# Tuning a minibinder against a DUF551 protein

The target is a DUF551 domain-containing protein from Deefgea piscis, or possibly one domain of it. Its site combines a long helix with nearby strands and loops, mixing greasy patches with acidic side chains. Our binder has 63 residues and three helices.

Target sequence: MNAALRYADFLDRLSPSDLPIPKVNAAYGAAAELRRLHADNIELTNDLLSTQADHGNAVEALLTLMENWTATTEGGLDDETTVLMALKDHEVWPGYRIGQQWFYASGDPCAEIPTHWMDIPRHPMDTAP

Starting binder: SSKEKRKQLKELLYEYAKKLAKKNPKRAKRLSKEVSKAKSEEELRDLLIIAVYYVKKSGIKPV

Computed backbone of the complex, before any changes:
Amino acid sequence: MNAALRYADFLDRLSPSDLPIPKVNAAYGAAAELRRLHADNIELTNDLLSTQADHGNAVEALLTLMENWTATTEGGLDDETTVLMALKDHEVWPGYRIGQQWFYASGDPCAEIPTHWMDIPRHPMDTAP
Amino acid sequence: SSKEKRKQLKELLYEYAKKLAKKNPKRAKRLSKEVSKAKSEEELRDLLIIAVYYVKKSGIKPV
Repeated sequence: MNAALRYADFLDRLSPSDLPIPKVNAAYGAAAELRRLHADNIELTNDLLSTQADHGNAVEALLTLMENWTATTEGGLDDETTVLMALKDHEVWPGYRIGQQWFYASGDPCAEIPTHWMDIPRHPMDTAP
Repeated sequence: SSKEKRKQLKELLYEYAKKLAKKNPKRAKRLSKEVSKAKSEEELRDLLIIAVYYVKKSGIKPV
């Protein structure tokens, strides 16, 4: 058991037979705060590990960027489906199409028509058993 | 939490934008704009793929 939880348990067990009432109440407050801080640390640690995993998955997705481009003239892309857009000057950004108009994923209009598009590479969690 | 996860992804993406700014200020600006407007973890993960791609193409080490 983490030391913070051990100290919180100890403080929670104090009573007016151990200390004057104002000090007992302060001990109960300190125990509650230790438990809150412990829970926060666990949550922050889990969020950090999850972000590190997302970073690793993005690096792996680079391996799939090389071979799946579809020329925009071929069709086959549904409206409002987010894909990678191949733009001029070697630019690639996530975006989608509505009719003849293209947009960045943010909703900003894209002033040019992409020459190619591809599905965003699959995250390993989307395909892993 | 979902809000905390999005905050961490944004911070990572802004670090990528900072790395790109020296070699390609226009891409760094576009990346920062897309990150600031993103509303979901999925949008941020899509942007992370592109950020890493651009940093690798530029010969810059990933974060």

Every structure and binding effect here is a model's informed guess, with nothing measured. All substitutions are in the binder, and each mutant is built on and compared with the best design so far.

## 1. E4Y and R30V

Problem: Is predicted binding tighter or looser after E4Y and R30V?

Solution: Much looser, with no reliable placement for the mutant. In helix 1, E4 rests against target L44 and D47. In helix 2, R30 lies across target W93 and Y104 and forms a salt bridge with D108. Valine lacks that reach and charge, though either substitution could be responsible.

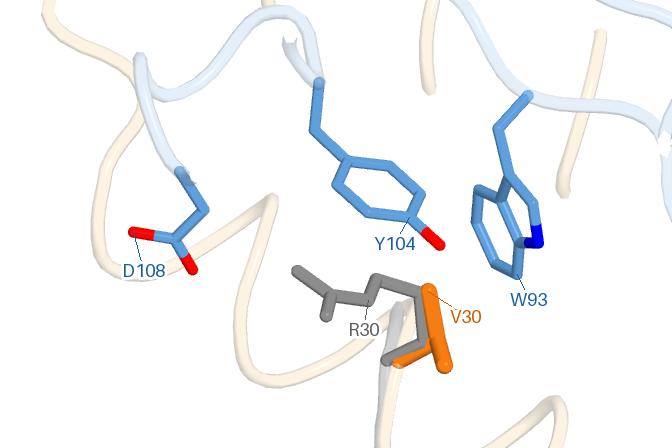
R30V overlaid on the earlier pose near target W93, Y104 and D108, with the old side chain gray, the new one orange and target residues blue. Dashes in these pictures mark polar contacts in a single prediction; only those that persist from model to model count as bonds in the text.

## 2. I49W and K57S

Problem: Is the I49W/K57S mutant a predicted upgrade or downgrade?

Solution: A downgrade, and its pose is uncertain. I49, in helix 3, sits against target A58 and A61, where tryptophan may be too bulky. K57 only grazes target H90, but its replacement could also contribute.

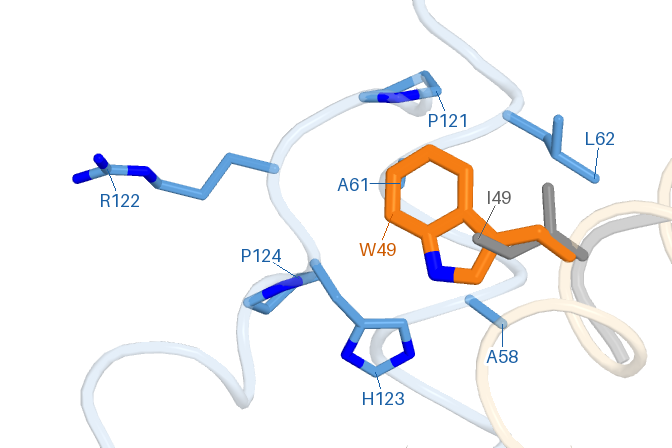
I49W near target A58, A61, L62 and P121.

## 3. K5Q and R27Q

Problem: If K5Q and R27Q were the only differences, would predicted binding stay the same?

Solution: Yes, roughly. Q5 gives up a salt bridge to target D54 but hydrogen-bonds to S50 and T51. Q27, in helix 2, loses its links to target H90 and E91 while still touching W93. Binder R45 picks up the bridge to target D54, perhaps compensating.

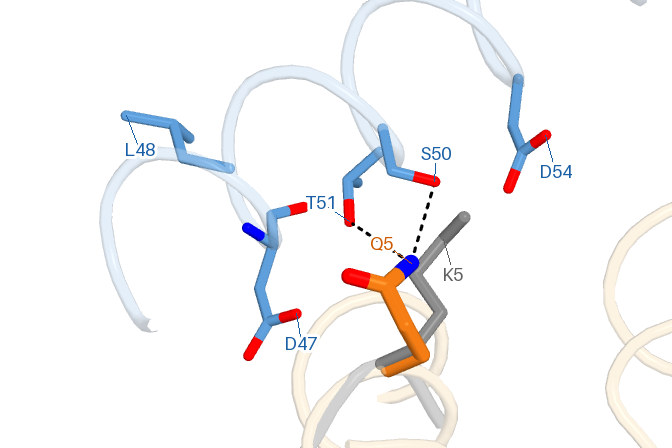
K5Q near target D47, S50, T51 and D54.

## 4. E34R and P62L

Problem: I need to at least match the best design so far. Is E34R/P62L predicted to clear that bar?

Solution: No, it falls far short and finds no convincing pose. E34, in helix 2, hydrogen-bonds to target S106 and the backbone of A105. Arginine might seem to suit the nearby target D108, but could disrupt those bonds. P62, in the binder's tail, hardly meets the target, yet cannot be ruled out.

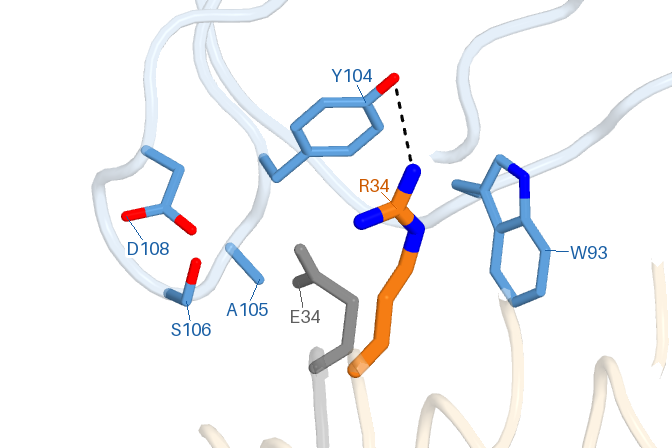
E34R near target Y104, A105, S106 and D108.

## 5. Q8F

Problem: Does Q8F tighten or loosen modelled binding?

Solution: Neither, really. Q8, in helix 1, hydrogen-bonds to target T51 and the backbone of L48. Phenylalanine trades those bonds for broader contact reaching target L44, apparently an even exchange.

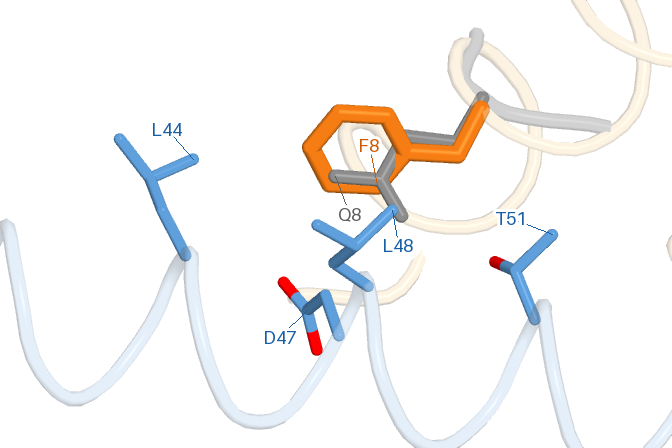
Q8F near target L44, D47, L48 and T51.

## 6. Y53D and Y54W

Problem: Should we expect an upgrade or a downgrade from Y53D with Y54W?

Solution: A downgrade, without a dependable pose. In helix 3, Y53 leans on target L62 and L65, while Y54 hydrogen-bonds to target E91 and the backbone of V92. A charge beside leucines could be costly, and so could a larger ring against the strand.

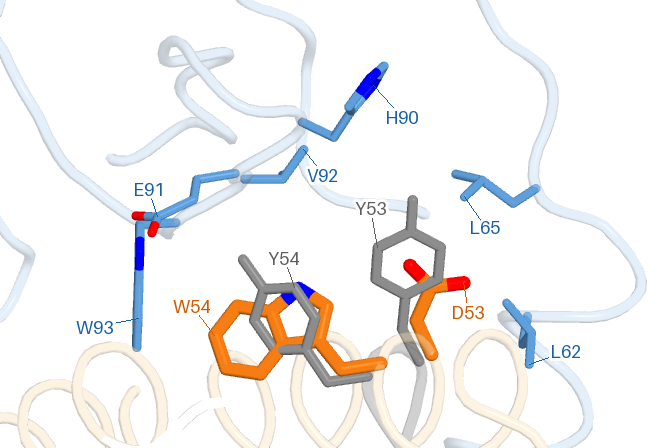
Y53D and Y54W near target L62, L65, E91, V92 and W93.

## 7. R27Y and R30K

Problem: With R27Y and R30K, would computed binding remain the same?

Solution: No, it would drop sharply, leaving the placement unclear. Tyrosine removes R27's salt bridge to target E91, though mutant 3 tolerates that loss. Suspicion therefore falls on position 30: lysine keeps the charge but lacks arginine's flat end, which suits aromatic neighbours like target W93. Tyrosine's bulk is another possibility.

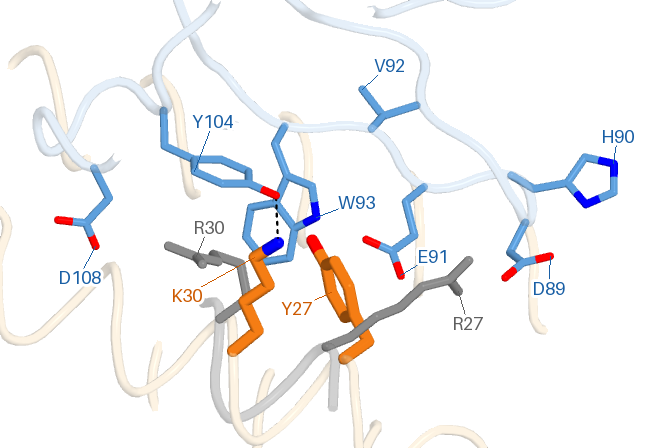
R27Y and R30K near target E91, W93, Y104 and D108.

## 8. Y53L

Problem: I want nothing weaker than the best design so far. Is Y53L predicted to qualify?

Solution: Yes, it about matches it. Leucine keeps contact with target L62 and lets go of L65. An aromatic ring seems optional here.

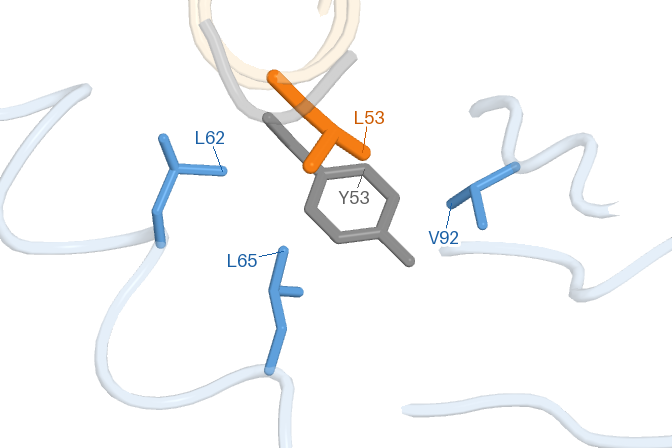
Y53L near target L62, L65 and V92.

## 9. E34I and L48I

Problem: Tighter or looser predicted binding after E34I and L48I?

Solution: Far looser, and the model cannot settle on a pose. Isoleucine cannot make E34's side-chain hydrogen bonds to the target's A105–S106 loop. L48 nestles against target D54, H55 and A58, where a differently branched side chain might also fit poorly.

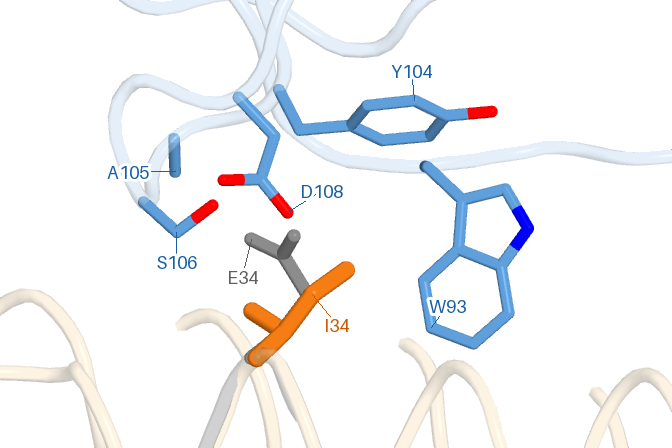
E34I overlaid on the earlier pose near target Y104, A105, S106 and D108.

## 10. K33H

Problem: For modelled binding, is K33H an upgrade or a downgrade?

Solution: An upgrade, and it becomes the best design so far. In helix 2, H33 replaces lysine's salt bridge to target D108 with a hydrogen bond, and binder K37 loses its bridge to the same residue. Less crowding of positive charges may help, but the contacts do not clearly explain the gain.

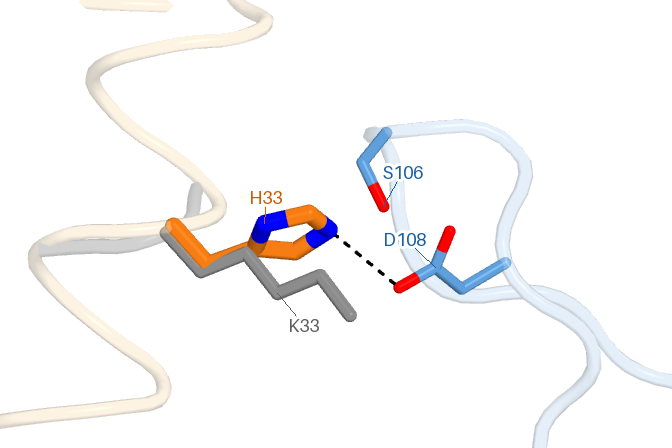
K33H near target S106 and D108.

## 11. Q8M

Problem: If Q8M were the only change, would predicted binding hold steady?

Solution: Yes, about steady. Methionine touches target D47, L48 and T51 as glutamine does, without the hydrogen bonds. As with Q8F, those bonds look dispensable.

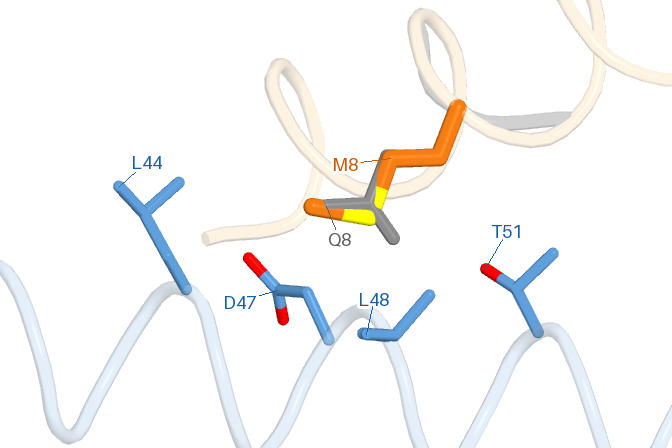
Q8M near target L44, D47, L48 and T51.

## 12. S1H and D46Y

Problem: Is S1H/D46Y expected to be at least as good as the best design so far?

Solution: No, it falls short. At the binder's tip, H1 loses backbone hydrogen bonds to target E43 and D47. In helix 3, Y46 touches target T82 and I120 but gives up aspartate's salt bridge to R122. Binder E42 loses its bridge there too. Leaving that arginine unpaired is a plausible, unisolated cause.

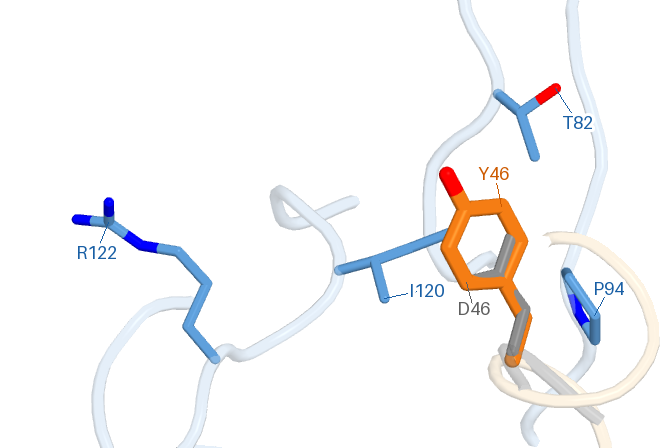
D46Y near target T82, P94, I120 and R122.

## 13. L48R and V63N

Problem: Do L48R and V63N tighten or loosen predicted binding?

Solution: They tighten it, and both carry forward. R48 leaves target D54, H55 and A58 to form a salt bridge with D126, which binder R45 now touches too. The terminal N63 makes no lasting contact, and binder S1 and E4 lose contacts. The new charge pairing may help, though neither substitution is tested alone.

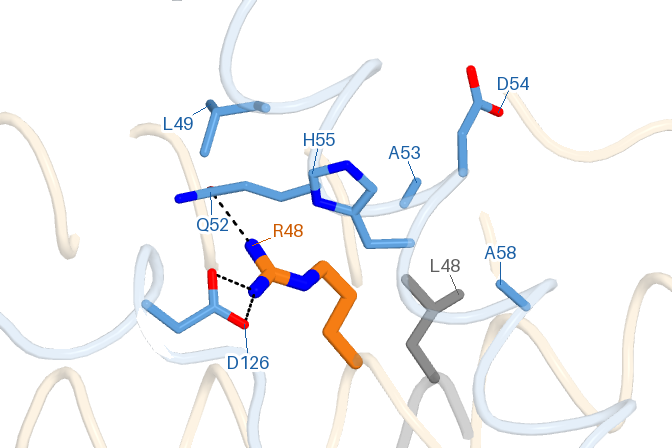
L48R near target D54, H55, A58 and D126.

## 14. I50V and Y54H

Problem: Is I50V with Y54H a computed upgrade or downgrade?

Solution: An upgrade, so both are kept. V50 releases target L84 but still covers V92, W93 and P94. H54 retains the hydrogen bond to target V92's backbone and now also rests against that residue. Binder Y53 gains a bond to target H90's backbone, while R27 and R48 lose their salt bridges. Together, the smaller side chains may let helix 3 sit closer to the strand.

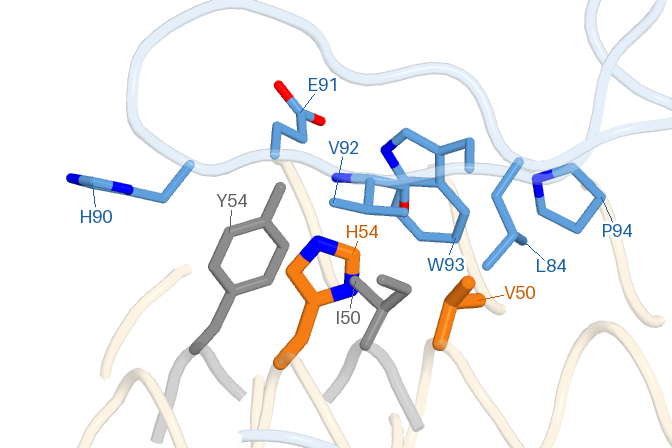
I50V and Y54H near target L84, V92, W93 and P94.

## 15. E42Q

Problem: Would E42Q alone leave predicted binding unchanged?

Solution: Yes, essentially. Q42, in helix 3, stays against target R122 but loses the salt bridge. Binder D46 may supply enough countercharge by itself.

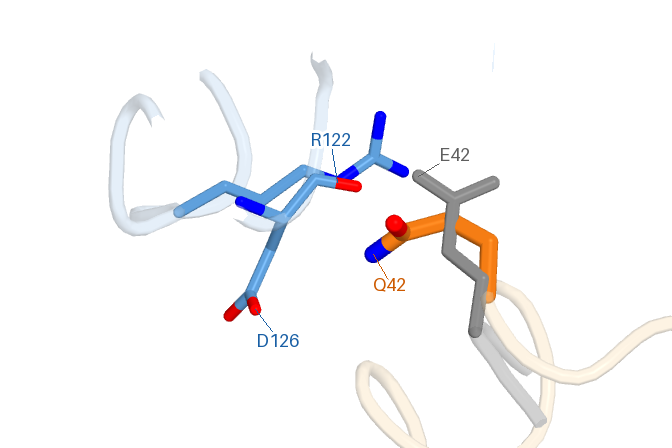
E42Q near target R122 and D126.

## 16. L31I and E42Q

Problem: I need to equal the best design so far. Is L31I/E42Q predicted to manage that?

Solution: No, it falls short. Q42 again loses its bridge to target R122, but that change alone is neutral, which points to L31I. Both leucine and isoleucine touch target W93, so the contacts leave the drop unexplained. Isoleucine's branching near the backbone may suit helix 2 less well.

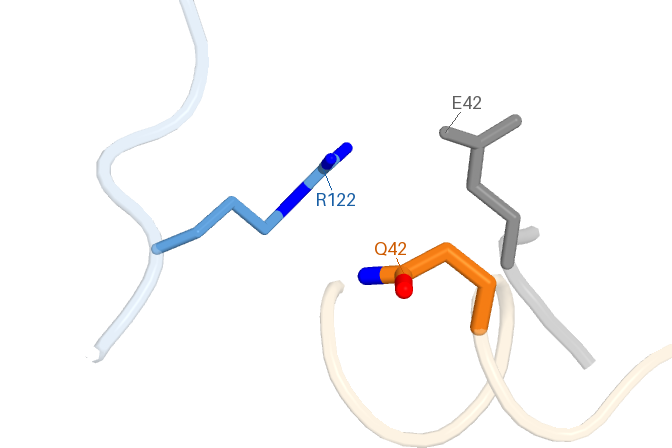
E42Q beside target R122.

## 17. R27I and V52E

Problem: Is modelled binding tighter or looser with R27I and V52E?

Solution: Much looser, with no trustworthy pose. R27 now hydrogen-bonds to target D89's backbone, which isoleucine's side chain cannot do. V52, in helix 3, sits against target H55 and V59, where glutamate could partly bury a charge. Either may be responsible.

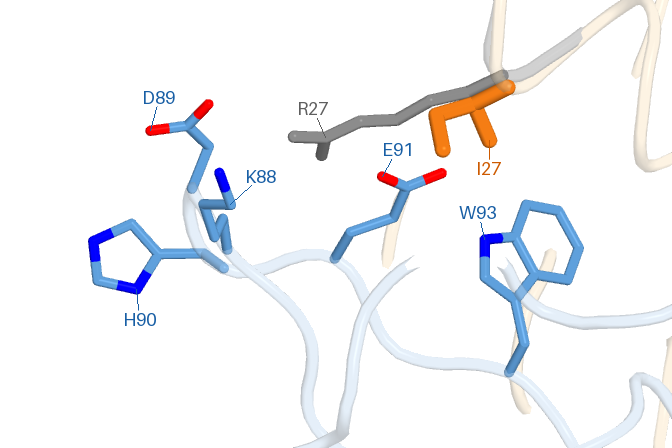
R27I overlaid on the earlier pose near target D89, H90, E91 and W93.

## 18. L31E and K56R

Problem: Is the L31E/K56R mutant an expected upgrade or downgrade?

Solution: A large downgrade, and its position is unresolved. L31E puts a charge where leucine meets target W93. K56, in helix 3, lies along target G56 and E60 and hydrogen-bonds to N57. Arginine is the milder change, so L31E is the likelier cause, though unproven.

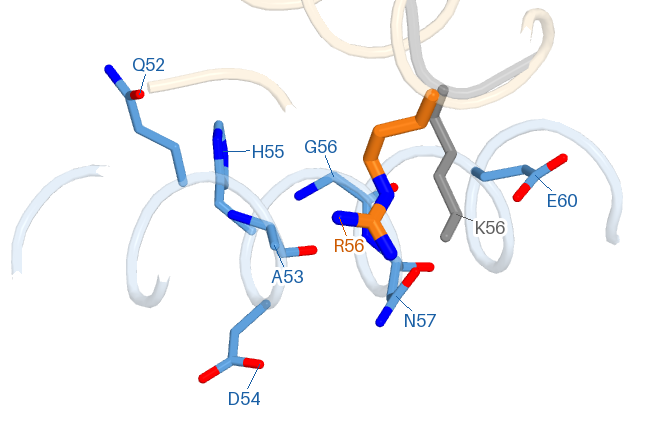
K56R overlaid on the earlier pose near target G56, N57 and E60.

## What this target wants

The best design overall is mutant 14, carrying K33H, L48R, I50V, Y54H and V63N. It is predicted to bind far better than the start, with a confidently modelled interface.

Final binder: SSKEKRKQLKELLYEYAKKLAKKNPKRAKRLSHEVSKAKSEEELRDLRIVAVYHVKKSGIKPN

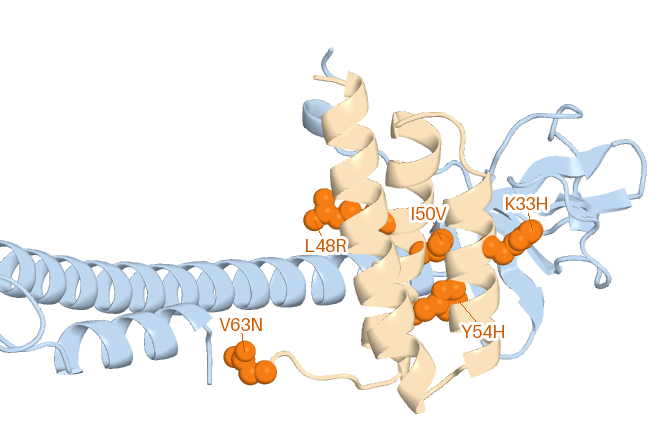
The final complex, with the target pale blue, the binder pale orange and side chains that differ from the start as orange spheres.

The predictions favor an interface carried by helices 2 and 3, with helix 1 contributing little. Around target V92, W93 and P94, they favor hydrophobic L31, L47 and V50, plus H54 bonding to the strand's backbone. Nearby, they favor R30 and H33 facing target D108, and E34 hydrogen-bonding to S106.

Along helix 3, the favored pattern is an acid at 46 for target R122, arginine at 48, modestly sized hydrophobic residues at 49 and 52, and tyrosine or leucine at 53.

The predictions discourage replacing R30 or E34, adding bulk at 49 or 54, placing acids at 31, 52 or 53, and even swapping L31 for isoleucine. Most of these warnings come from paired substitutions, so they remain inferences.